# Antibody Side Chains at the Surface of a Streptomyces Transposase

The surface covered by this antibody Fv consisted of several strands and their adjoining loops, where exposed aromatic side chains lay among charged ones. It belonged to a transposase from Streptomyces, of which the sequence below may be a single domain.

Target sequence: MSRRPAWLFEGARIYDPSKDCEAVVQFVGEWNDPRTHRIVPDAVFLRPEGGGAEWVVTDHQALRQADAR

Starting design: VH: EVQLLESGGGLVQPGGSLRLSCAASGFTFSEYEMSWVRQAPGKGLEWVSSIDPGFGYTYYADSVKGRFTISRDNSKNTLYLQMNSLRAEDTAVYYCARHGYFGSNSPDGEPVWGQGTTVTVSS VL: QAVLTQPASLSASPGASASLTCTLRSGISVDDKVIYWYQQKPGSPPQYLLRYYSDSNKQQGSGVPSRFSGSKDASANAGILLISGLQSEDEADYYCMIRHSMPWVFGGGTKLTVL

Backbone model:
Amino acid sequence: MSRRPAWLFEGARIYDPSKDCEAVVQFVGEWNDPRTHRIVPDAVFLRPEGGGAEWVVTDHQALRQADAR
Amino acid sequence: EVQLLESGGGLVQPGGSLRLSCAASGFTFSEYEMSWVRQAPGKGLEWVSSIDPGFGYTYYADSVKGRFTISRDNSKNTLYLQMNSLRAEDTAVYYCARHGYFGSNSPDGEPVWGQGTTVTVSS
Amino acid sequence: QAVLTQPASLSASPGASASLTCTLRSGISVDDKVIYWYQQKPGSPPQYLLRYYSDSNKQQGSGVPSRFSGSKDASANAGILLISGLQSEDEADYYCMIRHSMPWVFGGGTKLTVL
Repeated sequence: MSRRPAWLFEGARIYDPSKDCEAVVQFVGEWNDPRTHRIVPDAVFLRPEGGGAEWVVTDHQALRQADAR
Repeated sequence: EVQLLESGGGLVQPGGSLRLSCAASGFTFSEYEMSWVRQAPGKGLEWVSSIDPGFGYTYYADSVKGRFTISRDNSKNTLYLQMNSLRAEDTAVYYCARHGYFGSNSPDGEPVWGQGTTVTVSS
Repeated sequence: QAVLTQPASLSASPGASASLTCTLRSGISVDDKVIYWYQQKPGSPPQYLLRYYSDSNKQQGSGVPSRFSGSKDASANAGILLISGLQSEDEADYYCMIRHSMPWVFGGGTKLTVL
């Protein structure tokens, strides 16, 4: 796993290309996945900026900085 | 107004069972991580269990794994805690809690606590 | 080693300031964490006060007076709750919390006494 970028932190606005939406980081860090019992070192939990259901990204290299407002 | 109302507490003997409920209102329940947090008499806050929205992943403190089961019924806006094999050290006030989300300046963005329900495990 | 350490008690005079610390254990940087603060008065449930990640990413709880504020002391690896202009009703237990490998990790709490 690459180092976590400085722009990737709880509360940050980011872009997830796989969902084609801007999202807000709800949690980033070590996650003990309860379904697999594997430790994910830099899991990223995201919620759409406009609201909605949360999702998890296990490879943060897929994420991008959100455009400036 | 966001409200959380716990029920189901009571007096139970060691080895017994109880089911706690938390009725939620004033927000879209299915979109929120929900948690149980307990407080033994004269002690601090102890996280017990959480359930994520969406996929519904469940998490447990080591002290309750295998004995307690968290669940939710989104159609009834209700969170549950099934407590089995109860022990004296499970005696506490049990709080229902909703986590807040980042990126919201409304009441939806802040954590909310219920008033609690008391569980006493005593012979 | 506990994940979060808070002093058990703290005393301060009315009108003064109190600085409540929440120290993260070695291996967890306060710079990476949002610090949540809760107030609890005897016989009542906890109440959300505020959360702090940075000056540009923080939230005051609804109805929480502006004399309550959050900050961090990176050299001490600690979150800070500052209560200025202390009033007698500020006498309470104060808990910090972070989200780490488990969804909620609490400190042991600080009992604040206003003399």

Residues are numbered sequentially along each chain. All structures were modeled, and the effects on binding were estimated from them without experimental testing.

At the start, heavy CDR2 lay against target W31, P34 and R35. Heavy CDR3 covered target E10, G11, Q26 and R47, while the light chain met target F9, E10 and F27. Each variant was made from the best design so far, called the working design, and compared with it.

## Light CDR1 and heavy CDR2

The complex bearing V to F at light position 34 was predicted to be looser than the starting one. The valine had packed against target E10, whereas the phenylalanine variant could not be placed reliably on the target. The ring may have been too bulky for that space. Valine was retained.

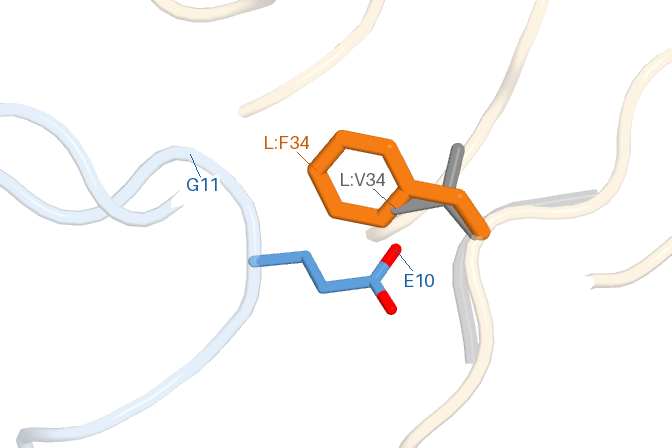
V to F at light position 34, laid onto the earlier design's pose, with the old side chain in gray, the new one in orange and target E10 and G11 in blue. Only one of the repeated predictions is pictured each time, with dashes for its possible hydrogen bonds; the discussion ignores those that don't recur across predictions.

For P to A at heavy position 53, the prediction was improved binding. Proline had only grazed target E54, and alanine made no consistent contact. The binder shifted, bringing heavy E33 near the like charge of target E54. These contacts did not explain the gain, although removing the proline ring may have let the loop settle differently. This variant became the working design.

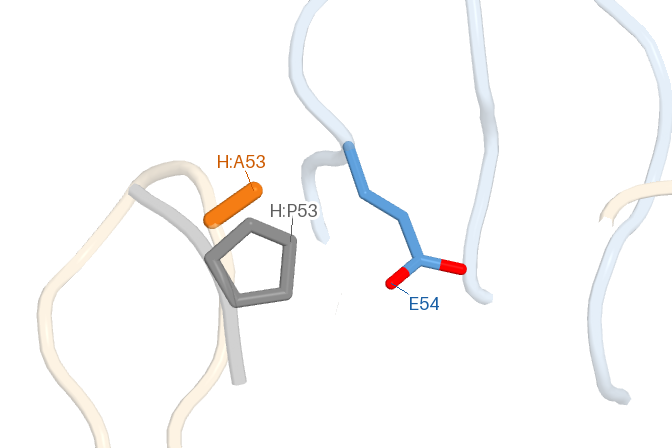
P to A at heavy position 53, beside target E54.

In modeled binding, the variant with Y to V at heavy position 59 was impaired. Tyrosine had hydrogen-bonded to target W31 and rested against both W31 and P34. With valine, no dependable arrangement of the complex emerged. A short nonpolar side chain presumably supplied neither the reach nor the hydrogen bond, and tyrosine stayed.

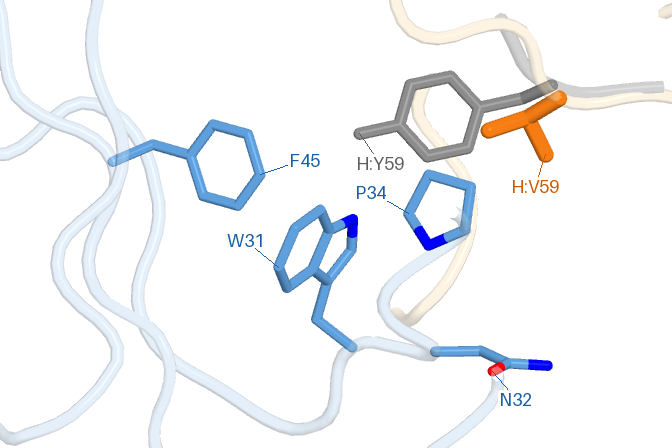
Y to V at heavy position 59, with target W31, N32, P34 and F45.

With D to L at heavy position 52, the complex was expected to be tighter than with the working design. Aspartate had found no lasting partner, but leucine packed against target F45 and E54. Next to it, heavy A53 met target A53, and the backbones of heavy A53 and G54 formed hydrogen bonds to target E54. The close approach of heavy E33 to target E54 disappeared, as did a salt bridge between heavy E31 and target R47.

A hydrophobic side chain probably suited this site because it could cover an aromatic ring without placing negative charge beside a glutamate. Leucine was carried forward together with heavy A53.

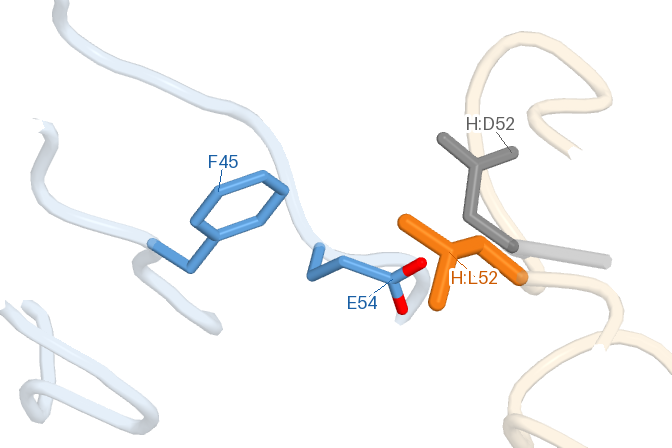
D to L at heavy position 52, with target F45 and E54.

## The CDR3 loops and the patch around target W31

The computed result of F to G at heavy position 102 was far poorer binding. Phenylalanine had lain across target E10, G11 and Q26 while its backbone hydrogen-bonded to Q26. The glycine variant had no well-defined binding position. Removing the side chain probably sacrificed that packing and made the loop more mobile, so the substitution was dropped.

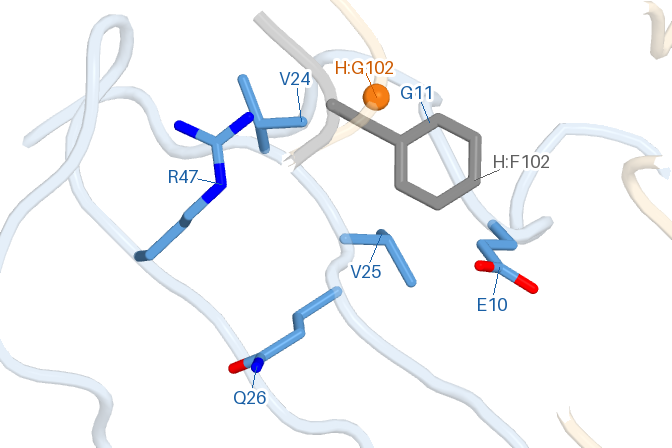
F to G at heavy position 102, with target E10, G11, Q26 and nearby residues.

Binding was predicted to be impaired by Y to F at heavy position 59. Without the hydroxyl, the residue lost its hydrogen bond to target W31 and its packing on P34, and merely brushed W31. The bond from heavy G54 to target E54 also disappeared. An aromatic ring alone thus seemed insufficient here, and the working design kept tyrosine.

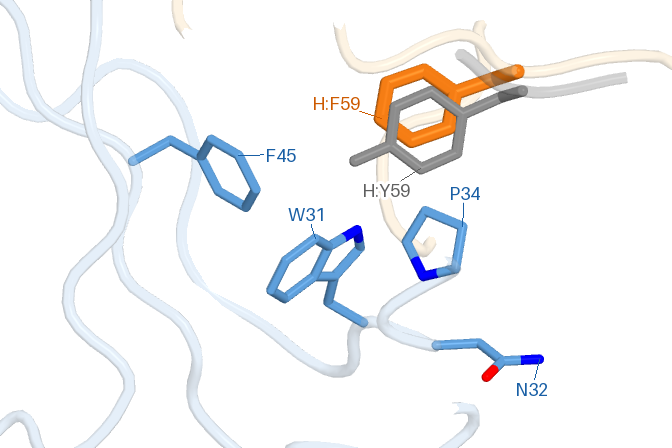
Y to F at heavy position 59, with target W31, N32, P34 and F45.

The modeled complex bearing Y to K at heavy position 101 was much looser than that of the working design. Tyrosine had packed against target Q26 and R47 and hydrogen-bonded to target E54. Lysine still touched R47, but set one positive charge beside another, a likely source of repulsion. Although the backbone of heavy F102 gained a bond to target R47, heavy E31, L52 and A53 lost contacts with the target loop from G52 to E54. The variant was set aside.

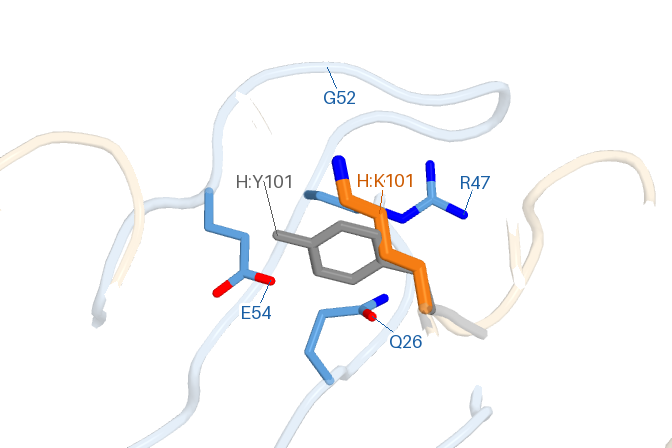
Y to K at heavy position 101, with target Q26, R47, G52 and E54.

For M to I at light position 102, the estimate was poorer binding. Methionine had touched target F27, W31 and F45, whereas isoleucine reached only F27 and F45. Heavy L52, A53 and Y101 also lost contacts with target E54. The long, flexible methionine probably fitted this aromatic cluster better than a side chain branched near the backbone, and it was kept.

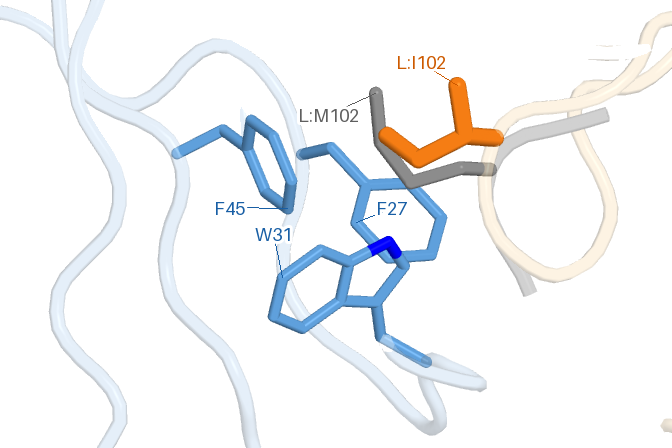
M to I at light position 102, with target F27, W31 and F45.

## Around target E54, F27 and P34

In predicted binding, the variant with G to Q at heavy position 54 was impaired. Glycine had bonded to target E54 through its backbone, and glutamine packed against that residue instead. Heavy E31, L52 and A53 lost contacts with the same target loop, and heavy E33 again approached the negative charge of target E54. Glycine may have permitted a backbone shape that seated the whole loop, and it remained in the working design.

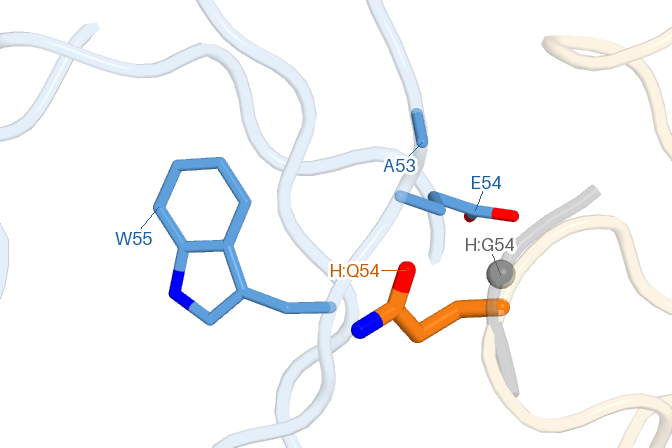
G to Q at heavy position 54, with target A53, E54 and W55.

The complex carrying K to F at light position 33 was computed to be looser. Lysine had made glancing contact with target F27, and phenylalanine found no regular partner. Heavy E31 regained its salt bridge to target R47, but heavy L52 and A53 lost contacts with target E54 and A53. The small local change did not readily explain these distant effects. Lysine was retained.

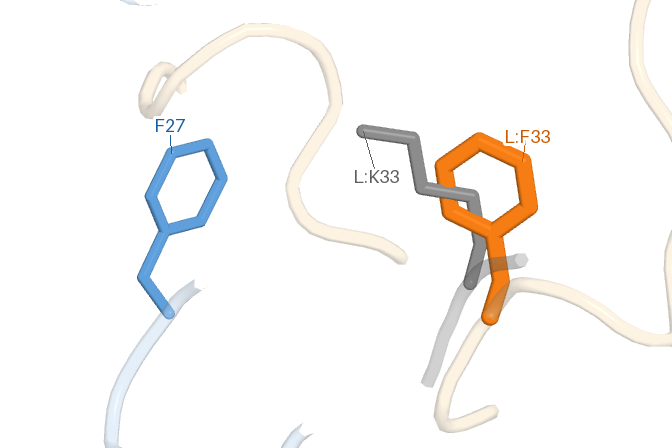
K to F at light position 33, with target F27.

The expected consequence of Y to I at heavy position 57 was poorer binding. Tyrosine had spanned target W31, P34 and R35, but isoleucine touched only P34. Heavy L52, A53 and G54 lost their contacts with target E54, although the salt bridge from heavy E31 to target R47 returned. The broad ring appeared to cover this loop in a way that a smaller side chain could not, so tyrosine stayed.

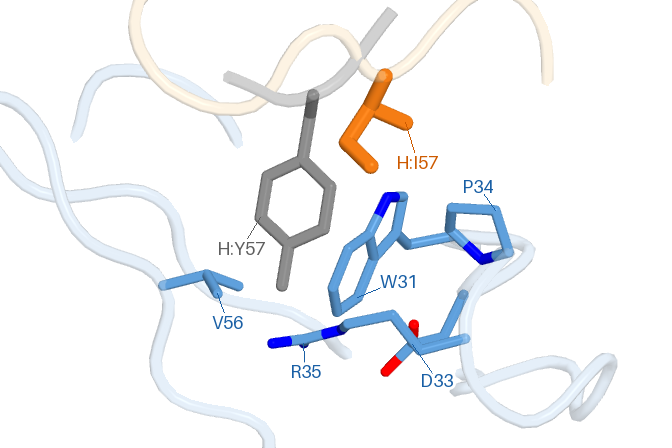
Y to I at heavy position 57, with target W31, P34, R35 and nearby residues.

## The target surface from Q26 to R35

Modeled binding was improved by F to L at heavy position 102. Leucine preserved both the packing on target E10, G11 and Q26 and the backbone hydrogen bond to Q26. Light V34 gained a backbone bond to target E10, while heavy Y101 lost its contacts with target Q26 and E54. Taken with the glycine variant, this suggested that the site needed hydrophobic bulk but no aromatic ring. The leucine variant became the working design.

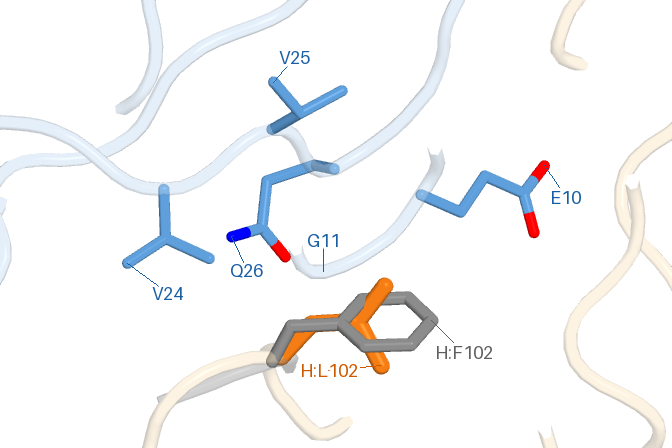
F to L at heavy position 102, with target E10, G11, V24, V25 and Q26.

With Y to N at heavy position 57, the complex was predicted to be far looser than with the new working design. Tyrosine had again covered target W31, P34 and R35, whereas the placement of the asparagine variant was uncertain. Being small and polar, asparagine probably offered even less packing surface than isoleucine had. It was not carried forward.

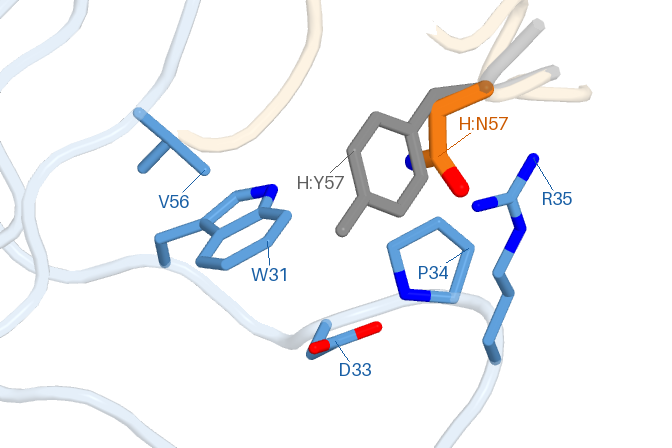
Y to N at heavy position 57, laid onto the earlier design's pose, with target W31, P34, R35 and nearby residues.

When Y to F at heavy position 59 was repeated alongside heavy L102, the prediction was poorer binding. The hydrogen bond to target W31 and the packing on P34 again gave way to a faint touch on W31. Heavy E31 also lost its bond to the backbone of target G52, and heavy E33 drew near target E54. The same result in both backgrounds supported a role for the hydroxyl, and tyrosine was kept.

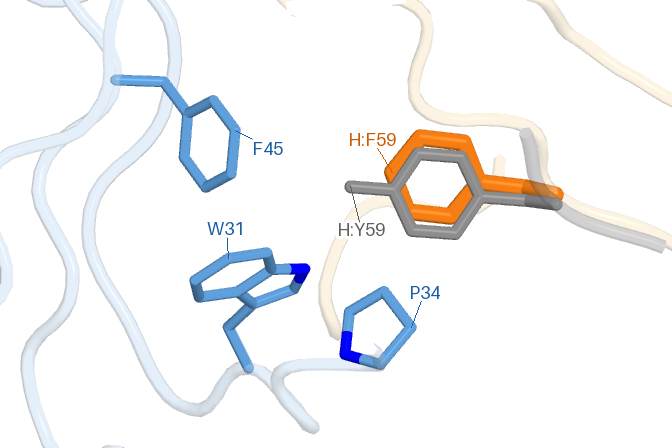
Y to F at heavy position 59, with target W31, P34 and F45.

In computed binding, the variant with R to Q at light position 99 was impaired. Both side chains packed against target F27, so the local contact did not account for the difference. Elsewhere, heavy L52, A53 and G54 lost their contacts with target E54 as heavy E33 moved toward it. Arginine may have helped to orient the Fv, and it was retained.

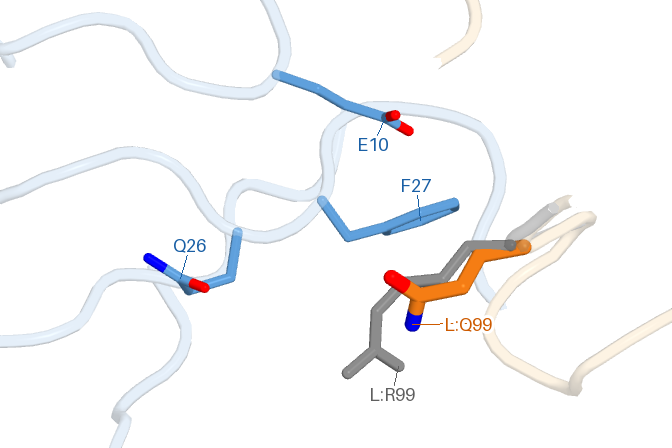
R to Q at light position 99, with target E10, Q26 and F27.

## The whole interface

The best design combined three heavy-chain substitutions: D to L at position 52, P to A at position 53 and F to L at position 102. It was predicted to bind far better than the starting design, and its interface was modeled with confidence.

Final design: VH: EVQLLESGGGLVQPGGSLRLSCAASGFTFSEYEMSWVRQAPGKGLEWVSSILAGFGYTYYADSVKGRFTISRDNSKNTLYLQMNSLRAEDTAVYYCARHGYLGSNSPDGEPVWGQGTTVTVSS VL: QAVLTQPASLSASPGASASLTCTLRSGISVDDKVIYWYQQKPGSPPQYLLRYYSDSNKQQGSGVPSRFSGSKDASANAGILLISGLQSEDEADYYCMIRHSMPWVFGGGTKLTVL

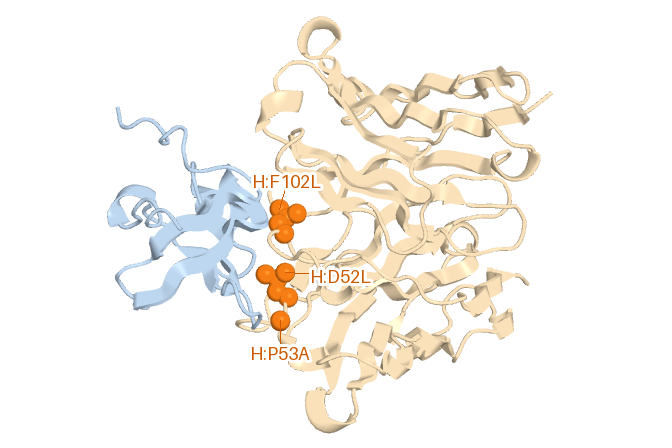
The final complex, with the target in pale blue, the binder in pale orange and the side chains that differ from the start as orange spheres.

On the target's aromatic patch and the adjoining loop, the predictions favored side chains with breadth or reach. These were heavy Y57 across target W31, P34 and R35, heavy Y59 with its hydrogen bond to W31, and flexible light M102 against target F27, W31 and F45. Near target E54, they favored leucine at heavy position 52, followed by alanine and glycine, whose backbones bonded to the glutamate. Target E10, G11 and Q26 were best covered by leucine at heavy position 102, and target R47 by tyrosine at heavy position 101. Light K33, V34 and R99 were each preferred to the one alternative tried.

The predictions disfavored like charges beside target R47 or E54, phenylalanine at light positions 33 and 34, smaller replacements for the contacting heavy-chain tyrosines, and glycine at heavy position 102. Many disfavored substitutions, including some in the light chain, also cost heavy CDR2 contacts with target E54, which made those contacts worth checking after a change anywhere in the interface.